The target was an S24 family peptidase from Klebsiella.

Target sequence: MNTGGEHEAKVQSRNSASDTFRVDVLDLTVSAGPGIINNEFIEVLRSVEYSESDARQMFNGRKADQIRIINVRGDSMSGTIEPGDLLFVDISVQRFDGDGIYAFLYDETAHVKRLQMMKDKLIVISDNKTYVPWEPIEKDEMNRVFVFGKVIGSMPQTYRKHG

Starting minibinder sequence: SKKEKYKKLVKKIKKLWEKYKDKGKKKFKKKLKKLLKEKLEDAEEYRELIDELPEEFRGSKKPFVVLEIVRVAFSLIKEAEEKEQ

Predicted complex (target, then binder):
């Protein structure tokens, strides 16, 4: 029921409805195996928009600017994260803040692994059990780790052509 | 103060990135390494820079430039610790 302000109301309503939750996809790949050094600057490749209700369910109230989508390579997290999955990463988490799956640098290489703190050692776990866990990262070696995000979800990418 | 020192340094790093972001990662890293060596003296200061980066880039549209800065800082820490031996 729009009157003389119909176009303005549509624009305001569309802007309000189109103020969707927009998450950037980065040109960044982390490794579930040997670390990866990206040779080019990380850029936004595209954005994905979610409805506010979907975002609330998927991201537990996090703001869109806290979340980035990145790629994963390698199979050492298989069973949890498969090669080629999109990773949803909370980039506001930039240190270990409890057991979970993290995106981090070890020295210069980027990784995705399950991290666990055990007494004062950081345990780096591959969910694919055919992989040997890393040697624990001792307290005096933790300065070789830079956490740049905590993985809050993942999504497989599958395309099937039917015509 | 120390925070003001690193805030000023991050500002210079952001300007450097804007200047070189379209000229290639290798050239930016070379200039960044030179800048950090000029402004900082030892592994402790490089670590202090790393600790300040998350706050200085909070809400940035391009947060992962921080990764390149951290990589250069890690390299410089290694160099500094090797010289101390």
């Amino acid at each position: 029921m729009n009157t003389g302000g119909e176009h303005e109301a549509k624009v305001q309503s569309r802007n309000s409805a189109s103020d969707t939750f927009r998450v950037d996809v980065l040109d960044l790949t982390v490794s579930a195996g040997p670390g990866i050094i990206n040779n080019e600057f990380i850029e936004v490749l595209r954005s994905v928009e979610y409805s506010e209700s979907d975002a609330r369910q998927m991201f537990n109230g996090r703001k869109a600017d806290q979340i980035r989508i990145i790629n994963v390579r390698g199979d050492s997290m298989s069973g949890t994260i498969e090669p080629g999955d999109l990773l949803f990463v909370d980039i506001s988490v930039q240190r270990f803040d409890g057991d979970g799956i993290y995106a981090f640098l070890y020295d210069e290489t980027a990784h995705v692994k399950r991290l666990q703190m055990m007494k004062d050692k950081l345990i780096v776990i591959s969910d694919n059990k055919t992989y040997v866990p890393w040697e624990p990262i001792e307290k005096d070696e933790m300065n070789r780790v830079f956490v740049f995000g905590k993985v809050i979800g993942s999504m497989p990418q599958t395309y099937r052509k039917h015509g | 103060s120390k925070k003001e020192k690193y805030k000023k340094l991050v500002k210079k790093i952001k300007k450097l990135w804007e200047k070189y972001k379209d000229k290639g990662k290798k050239k930016f890293k070379k200039k960044l390494k030179k800048l950090l060596k000029e402004k900082l003296e030892d592994a402790e200061e490089y670590r202090e820079l790393i600790d300040e980066l998350p706050e200085e880039f909070r809400g940035s549209k391009k947060p992962f430039v921080v990764l390149e800065i951290v990589r250069v800082a890690f390299s410089l820490i290694k160099e500094a610790e090797e010289k101390e031996q």

All structures and binding outcomes described here came from computational prediction rather than measurement.

## Pro54→His

The first mutant, Pro54→His in binder helix 3, ranked about the same as the starting design, which remained the current lead. Histidine lay against target Phe146, as proline had, and added a hydrogen bond to the backbone of target Gln94. Binder Val70 lost contact with target Leu105, which may have offset that gain.

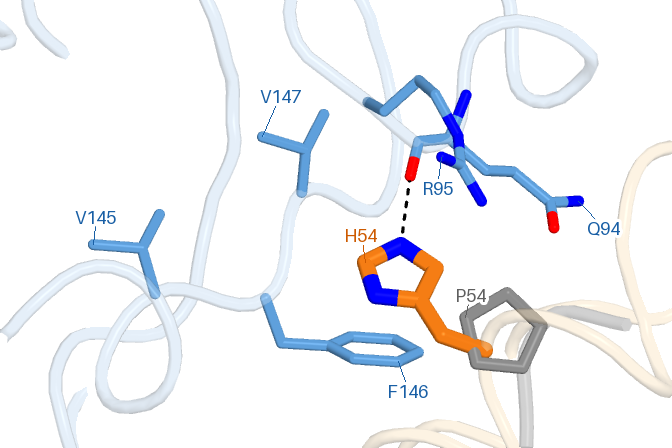
Pro54→His near target Gln94 and Phe146, with the old binder laid onto the new pose, the old side chain gray, the new one orange and target residues blue. Throughout, dashed lines are the polar contacts of just the one model drawn; the text follows the consensus of the predictions, so the two can differ.

## Lys62→Glu

Lys62→Glu, in the binder loop before helix 4, was predicted to strengthen binding and was carried forward. Neither side chain touched the target steadily, so the charge reversal presumably acted indirectly. The pose shifted: binder Lys25 and Arg58 formed hydrogen bonds to the target backbone at Ile42 and Gln94, respectively, and binder Phe57 met target Phe146. Binder Arg47, Leu67 and Val70 parted from target Asn143, Leu105 and Phe146, respectively.

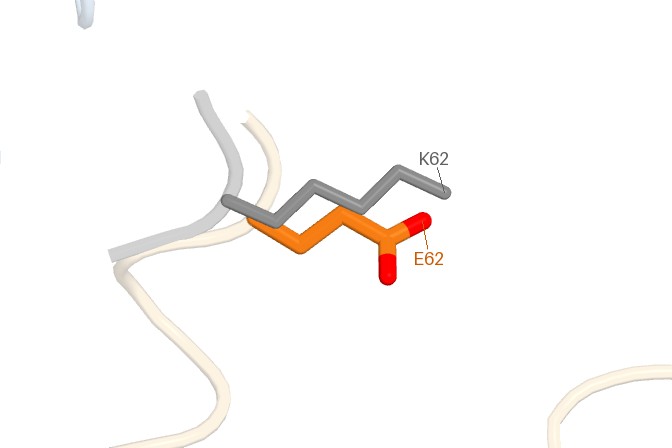
Lys62→Glu, with the old binder laid onto the new pose and no target residue near enough to draw.

## Phe28→Ile and Val66→Pro

Combining Phe28→Ile in helix 2 with Val66→Pro in helix 4 was computed to be highly unfavorable, and no reliable pose emerged. In the current lead, binder Phe28 had no stable target contact, while Val66 rested on target Phe146. Proline lacks the backbone NH that helical hydrogen bonding requires and may have distorted helix 4, although neither replacement was tested alone.

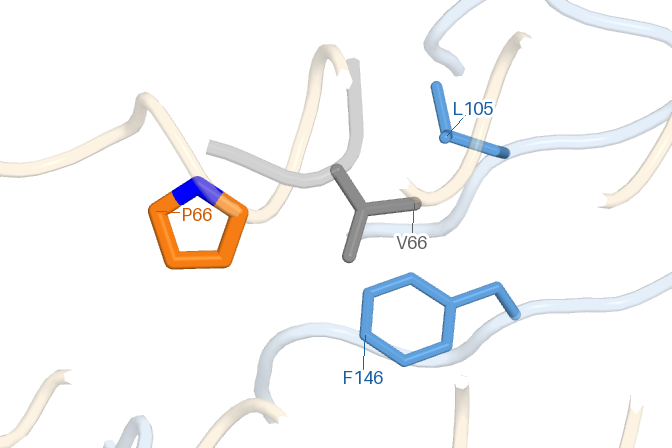
Val66→Pro beside target Leu105 and Phe146.

## Arg47→Tyr

Predicted affinity increased with Arg47→Tyr in helix 3, and this mutant became the current lead. Arginine had made no lasting contact, whereas tyrosine settled against target Asn143, whose flat amide may suit an aromatic neighbor. The pose moved again, giving up the contacts gained with Lys62→Glu but bringing binder Ile50 and Val70 onto target Phe146 and binder Leu67 onto target Leu105. This hydrophobic packing probably contributed.

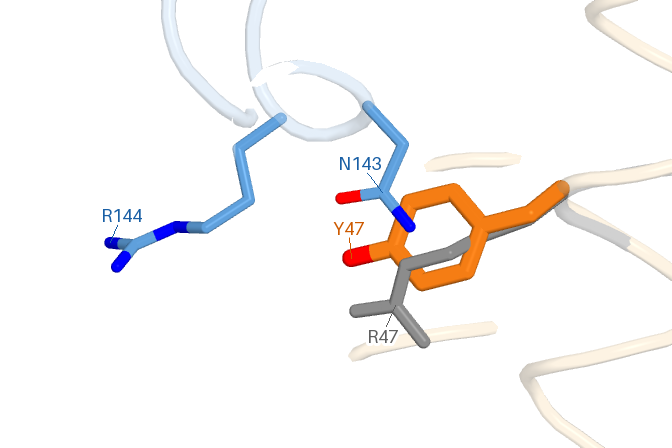
Arg47→Tyr near target Asn143 and Arg144, with the old binder laid onto the new pose.

## Glu68→Ser

The helix 4 mutant Glu68→Ser ranked worse than the current lead. Glutamate had both leaned on target Ile42 and hydrogen-bonded to its backbone; the shorter serine bonded to the backbone of target Glu40 instead. A new salt bridge from binder Lys29 to target Glu40, and contact between binder Val70 and target Leu105, apparently did not compensate.

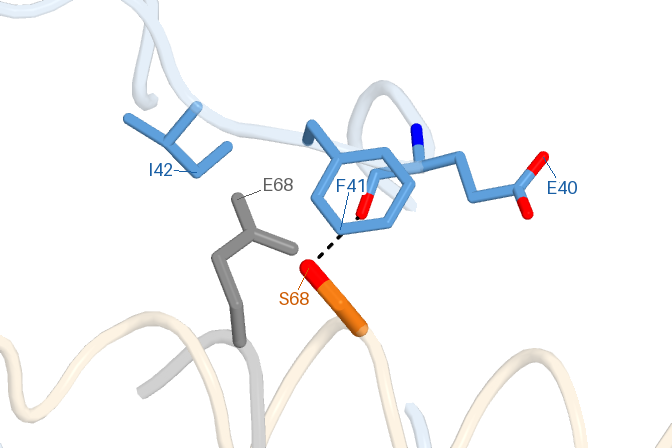
Glu68→Ser alongside target Glu40, Phe41 and Ile42.

## Lys61→Trp and Val66→Thr

Lys61→Trp in the loop, paired with Val66→Thr in helix 4, was predicted to be tolerated but left the ranking essentially unchanged and was not retained. Lysine had grazed target Arg68, and tryptophan found no steady partner. Threonine, similar in shape to valine but more polar, kept only a marginal contact with target Phe146. A new salt bridge between binder Asp51 and target Arg95 may have balanced the loss.

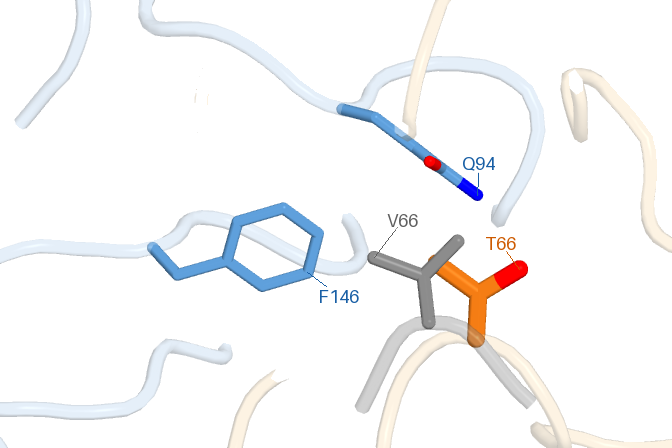
Val66→Thr near target Gln94 and Phe146.

## Lys26→Val and Arg71→Ile

Predicted affinity decreased sharply with Lys26→Val in helix 2 and Arg71→Ile in helix 4, and the binder could not be placed with confidence. Binder Lys26 had only brushed target Glu40, but Arg71 had contacted target Ile42 and hydrogen-bonded to the target backbone at Asn38 and Asn39. An isoleucine side chain cannot form those bonds, a plausible cause that the double mutant did not isolate.

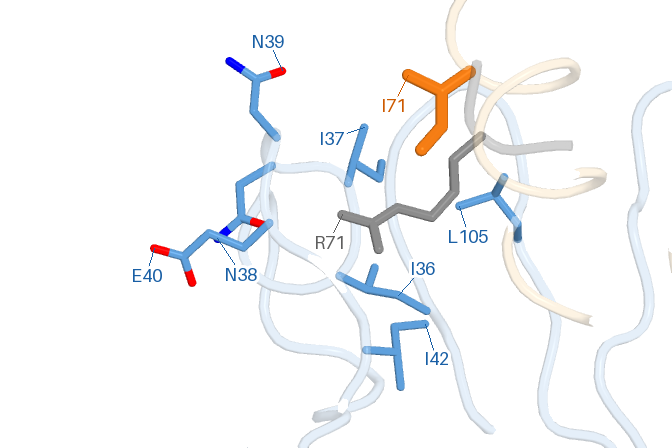
Arg71→Ile beside target Asn38, Asn39 and Ile42.

## Lys25→Tyr

Lys25→Tyr in helix 2 was predicted to be severely damaging. Lysine had lain against target Phe41, where a flexible chain may fit more easily than a bulky, rigid ring. The mutant gave no dependable pose against which to check that explanation.

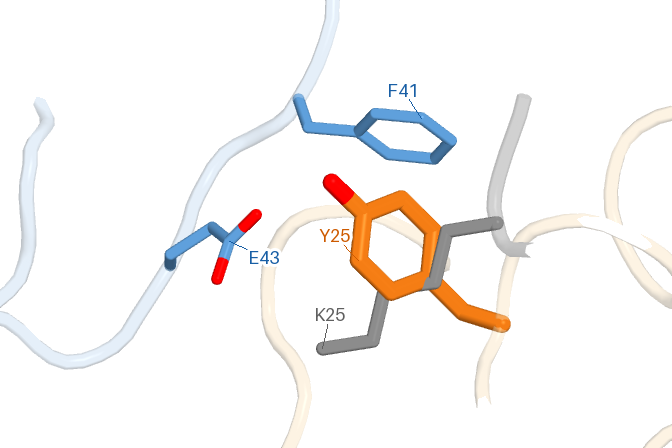
Lys25→Tyr near target Phe41 and Glu43, with the mutant laid onto the earlier pose.

## Phe74→Asn

The replacement Phe74→Asn in helix 4 was predicted to weaken binding. The phenyl ring had nestled among target Leu105, Asp107, Arg144 and Phe146, whereas asparagine touched only target Glu108. As the pose shifted, binder Tyr47, Ile50 and Leu67 also lost packing, although the binder loop gained contacts with target Gln94 and Phe146. The large nonpolar ring thus appeared to help seat both helices 3 and 4.

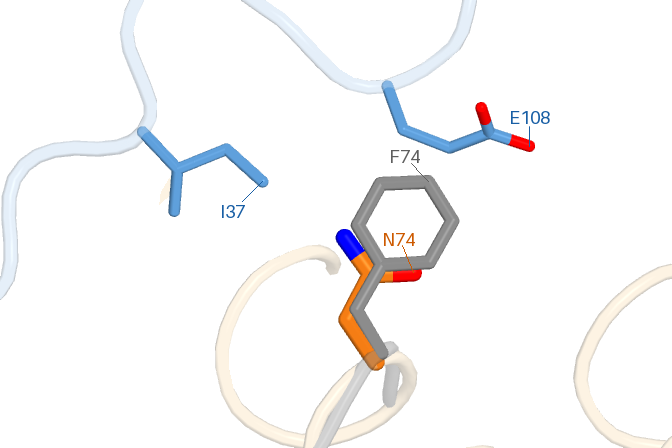
Phe74→Asn near target Ile37 and Glu108, with the old binder laid onto the new pose.

## Pro63→Ser

Pro63→Ser, at the start of helix 4, ranked far worse than the current lead and left the pose uncertain. Proline had packed against target Ile91. A small, polar serine was probably a poor partner for that hydrophobic side chain.

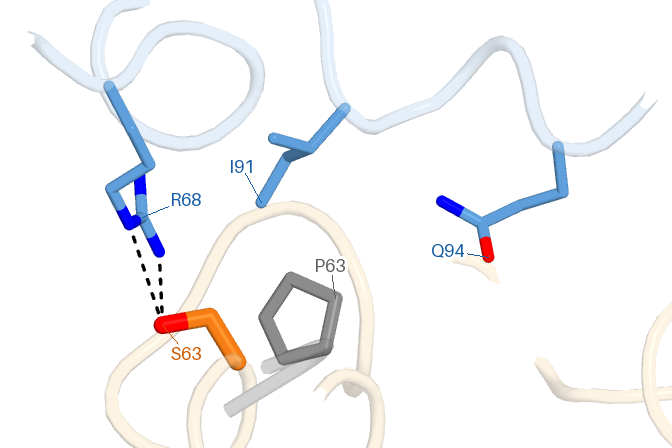
Pro63→Ser beside target Arg68, Ile91 and Gln94.

## Tyr47→Leu and Arg71→His

Together, Tyr47→Leu in helix 3 and Arg71→His in helix 4 were predicted to weaken binding greatly, and no trustworthy complex was obtained. Leucine removed the aromatic ring that had met target Asn143, and histidine was probably too short to reproduce arginine's bonds to the backbone of target Asn38 and Asn39. Either replacement, or both, could have been responsible.

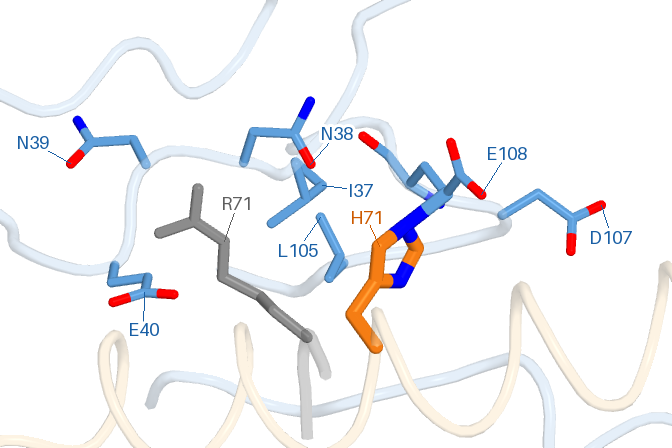
Arg71→His near target Asn38, Asn39, Leu105 and Glu108.

## Leu49→Phe and Phe64→Met

The mutant carrying Leu49→Phe in helix 3 and Phe64→Met in helix 4 ranked far better and became the current lead. Binder position 49 had no persistent target contact before or after. Phe64 had only skimmed target Ile42, whereas methionine packed against target Leu26 and Ile91, perhaps because its flexible chain adapted to that hydrophobic surface. Binder Asp51 also gained a salt bridge to target Arg95, and binder Val70 reached target Leu105. The contributions of the two replacements were not separated.

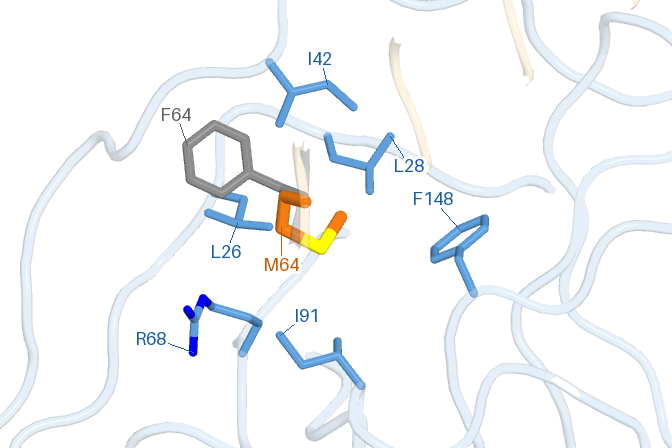
Phe64→Met among target Leu26, Leu28, Ile42, Ile91 and Phe148.

## Lys27→Tyr and Tyr47→Lys

Lys27→Tyr in helix 2 with Tyr47→Lys in helix 3 was computed to be strongly unfavorable. Neither residue at binder position 27 engaged the target steadily. Tyr47 had by now contacted both target Asn143 and Arg144, and lysine retained only Asn143. A positive charge near target Arg144 may have been costly, though an indirect effect of Tyr27 could not be excluded.

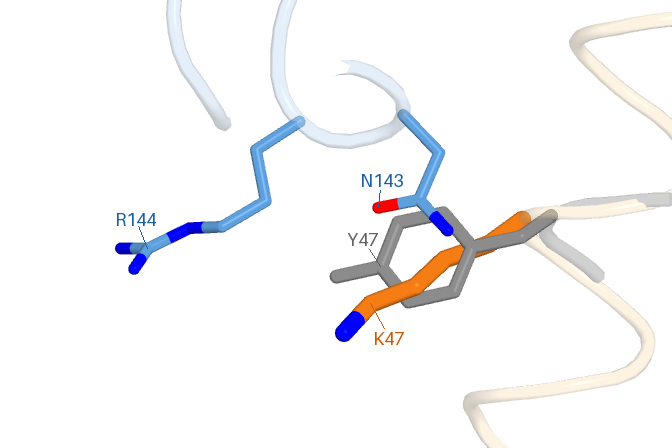
Tyr47→Lys beside target Asn143 and Arg144.

## Leu67→Ile

Predicted affinity was essentially unchanged by Leu67→Ile in helix 4, so leucine was kept. Isoleucine preserved packing with target Ile42 and Phe148 but no longer reached target Leu105. Binder Arg71 lost its bond to target Asn39 while gaining packing against target Asn38. The site seemed to accept either branching pattern in a hydrophobic residue of this size.

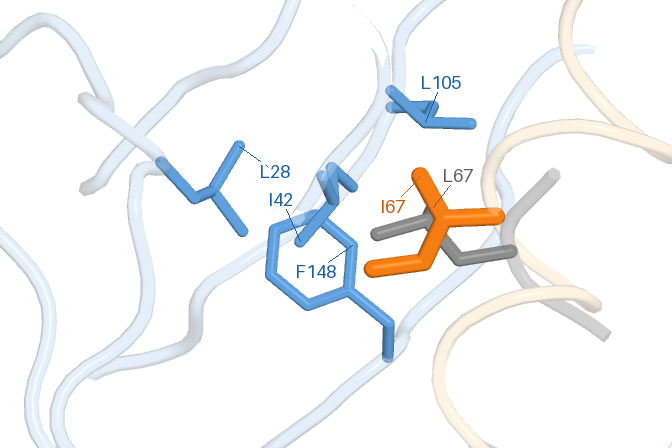
Leu67→Ile among target Leu28, Ile42, Leu105 and Phe148.

## Val70→Ile

Val70→Ile in helix 4 produced a large decrease in predicted affinity. Both side chains contacted target Leu105 and Phe146, and binder Leu67 even gained target Leu28, so the contacts did not explain the result. The space may have been too tight for an extra carbon.

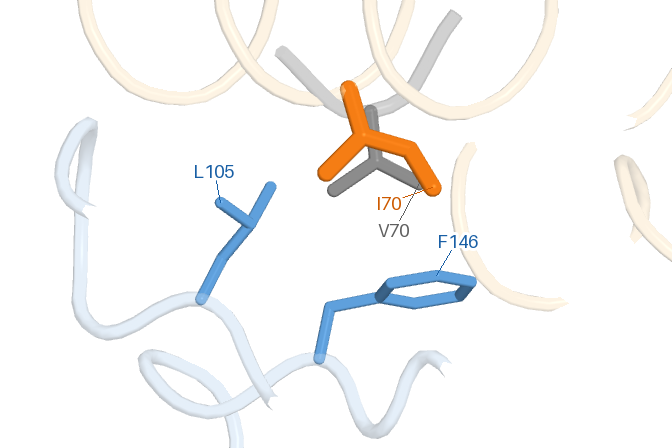
Val70→Ile next to target Leu105 and Phe146.

## Pro63→Ile

Pro63→Ile, at the start of helix 4, ranked level with the current lead and was not adopted. Isoleucine maintained the packing against target Ile91. Among other exchanges, binder Ser60 gained a backbone hydrogen bond to target Arg68, while binder Phe74 lost target Leu105. Taken with the serine mutant, this suggested that nonpolar contact mattered more here than the proline ring itself.

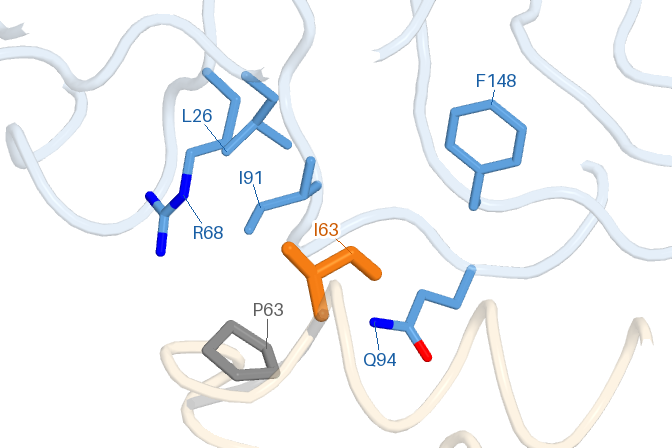
Pro63→Ile near target Arg68, Ile91 and Gln94.

## Final design and target preferences

The best design carried Arg47→Tyr, Leu49→Phe, Lys62→Glu and Phe64→Met. It ranked far better than the starting binder, and its interface was predicted with confidence.

Final sequence: SKKEKYKKLVKKIKKLWEKYKDKGKKKFKKKLKKLLKEKLEDAEEYYEFIDELPEEFRGSKEPMVVLEIVRVAFSLIKEAEEKEQ

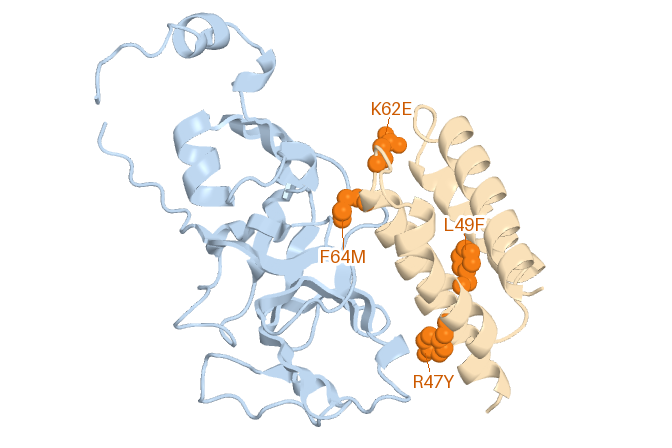
The final complex, with the target pale blue, the binder pale orange and side chains that differ from the start as orange spheres.

The predictions favored a closely fitted hydrophobic face on binder helix 4, covering target Leu26, Ile91, Leu105, Phe146 and Phe148. On the binder, this meant proline or isoleucine at 63, valine at 66, leucine or isoleucine at 67, valine at 70 and phenylalanine at 74. Methionine at 64 was favored together with Phe49, and threonine at 66 was tolerated alongside Trp61.

Around that core, the predictions favored long polar side chains directed at the target loop from Asn38 to Ile42: binder Glu68 and Arg71 bonded to its backbone, while binder Lys25 joined Trp17 and Phe28 around target Phe41. They also preferred binder Tyr47 against target Asn143 and Arg144, and glutamate over lysine at binder position 62, despite its lack of steady contact.

The predictions argued against small polar residues at binder positions 63, 68 and 74, tyrosine at 25 and isoleucine at 70. Less certainly, because the evidence came from double mutants, they also disfavored proline at 66, leucine or lysine at 47, and isoleucine or histidine at 71.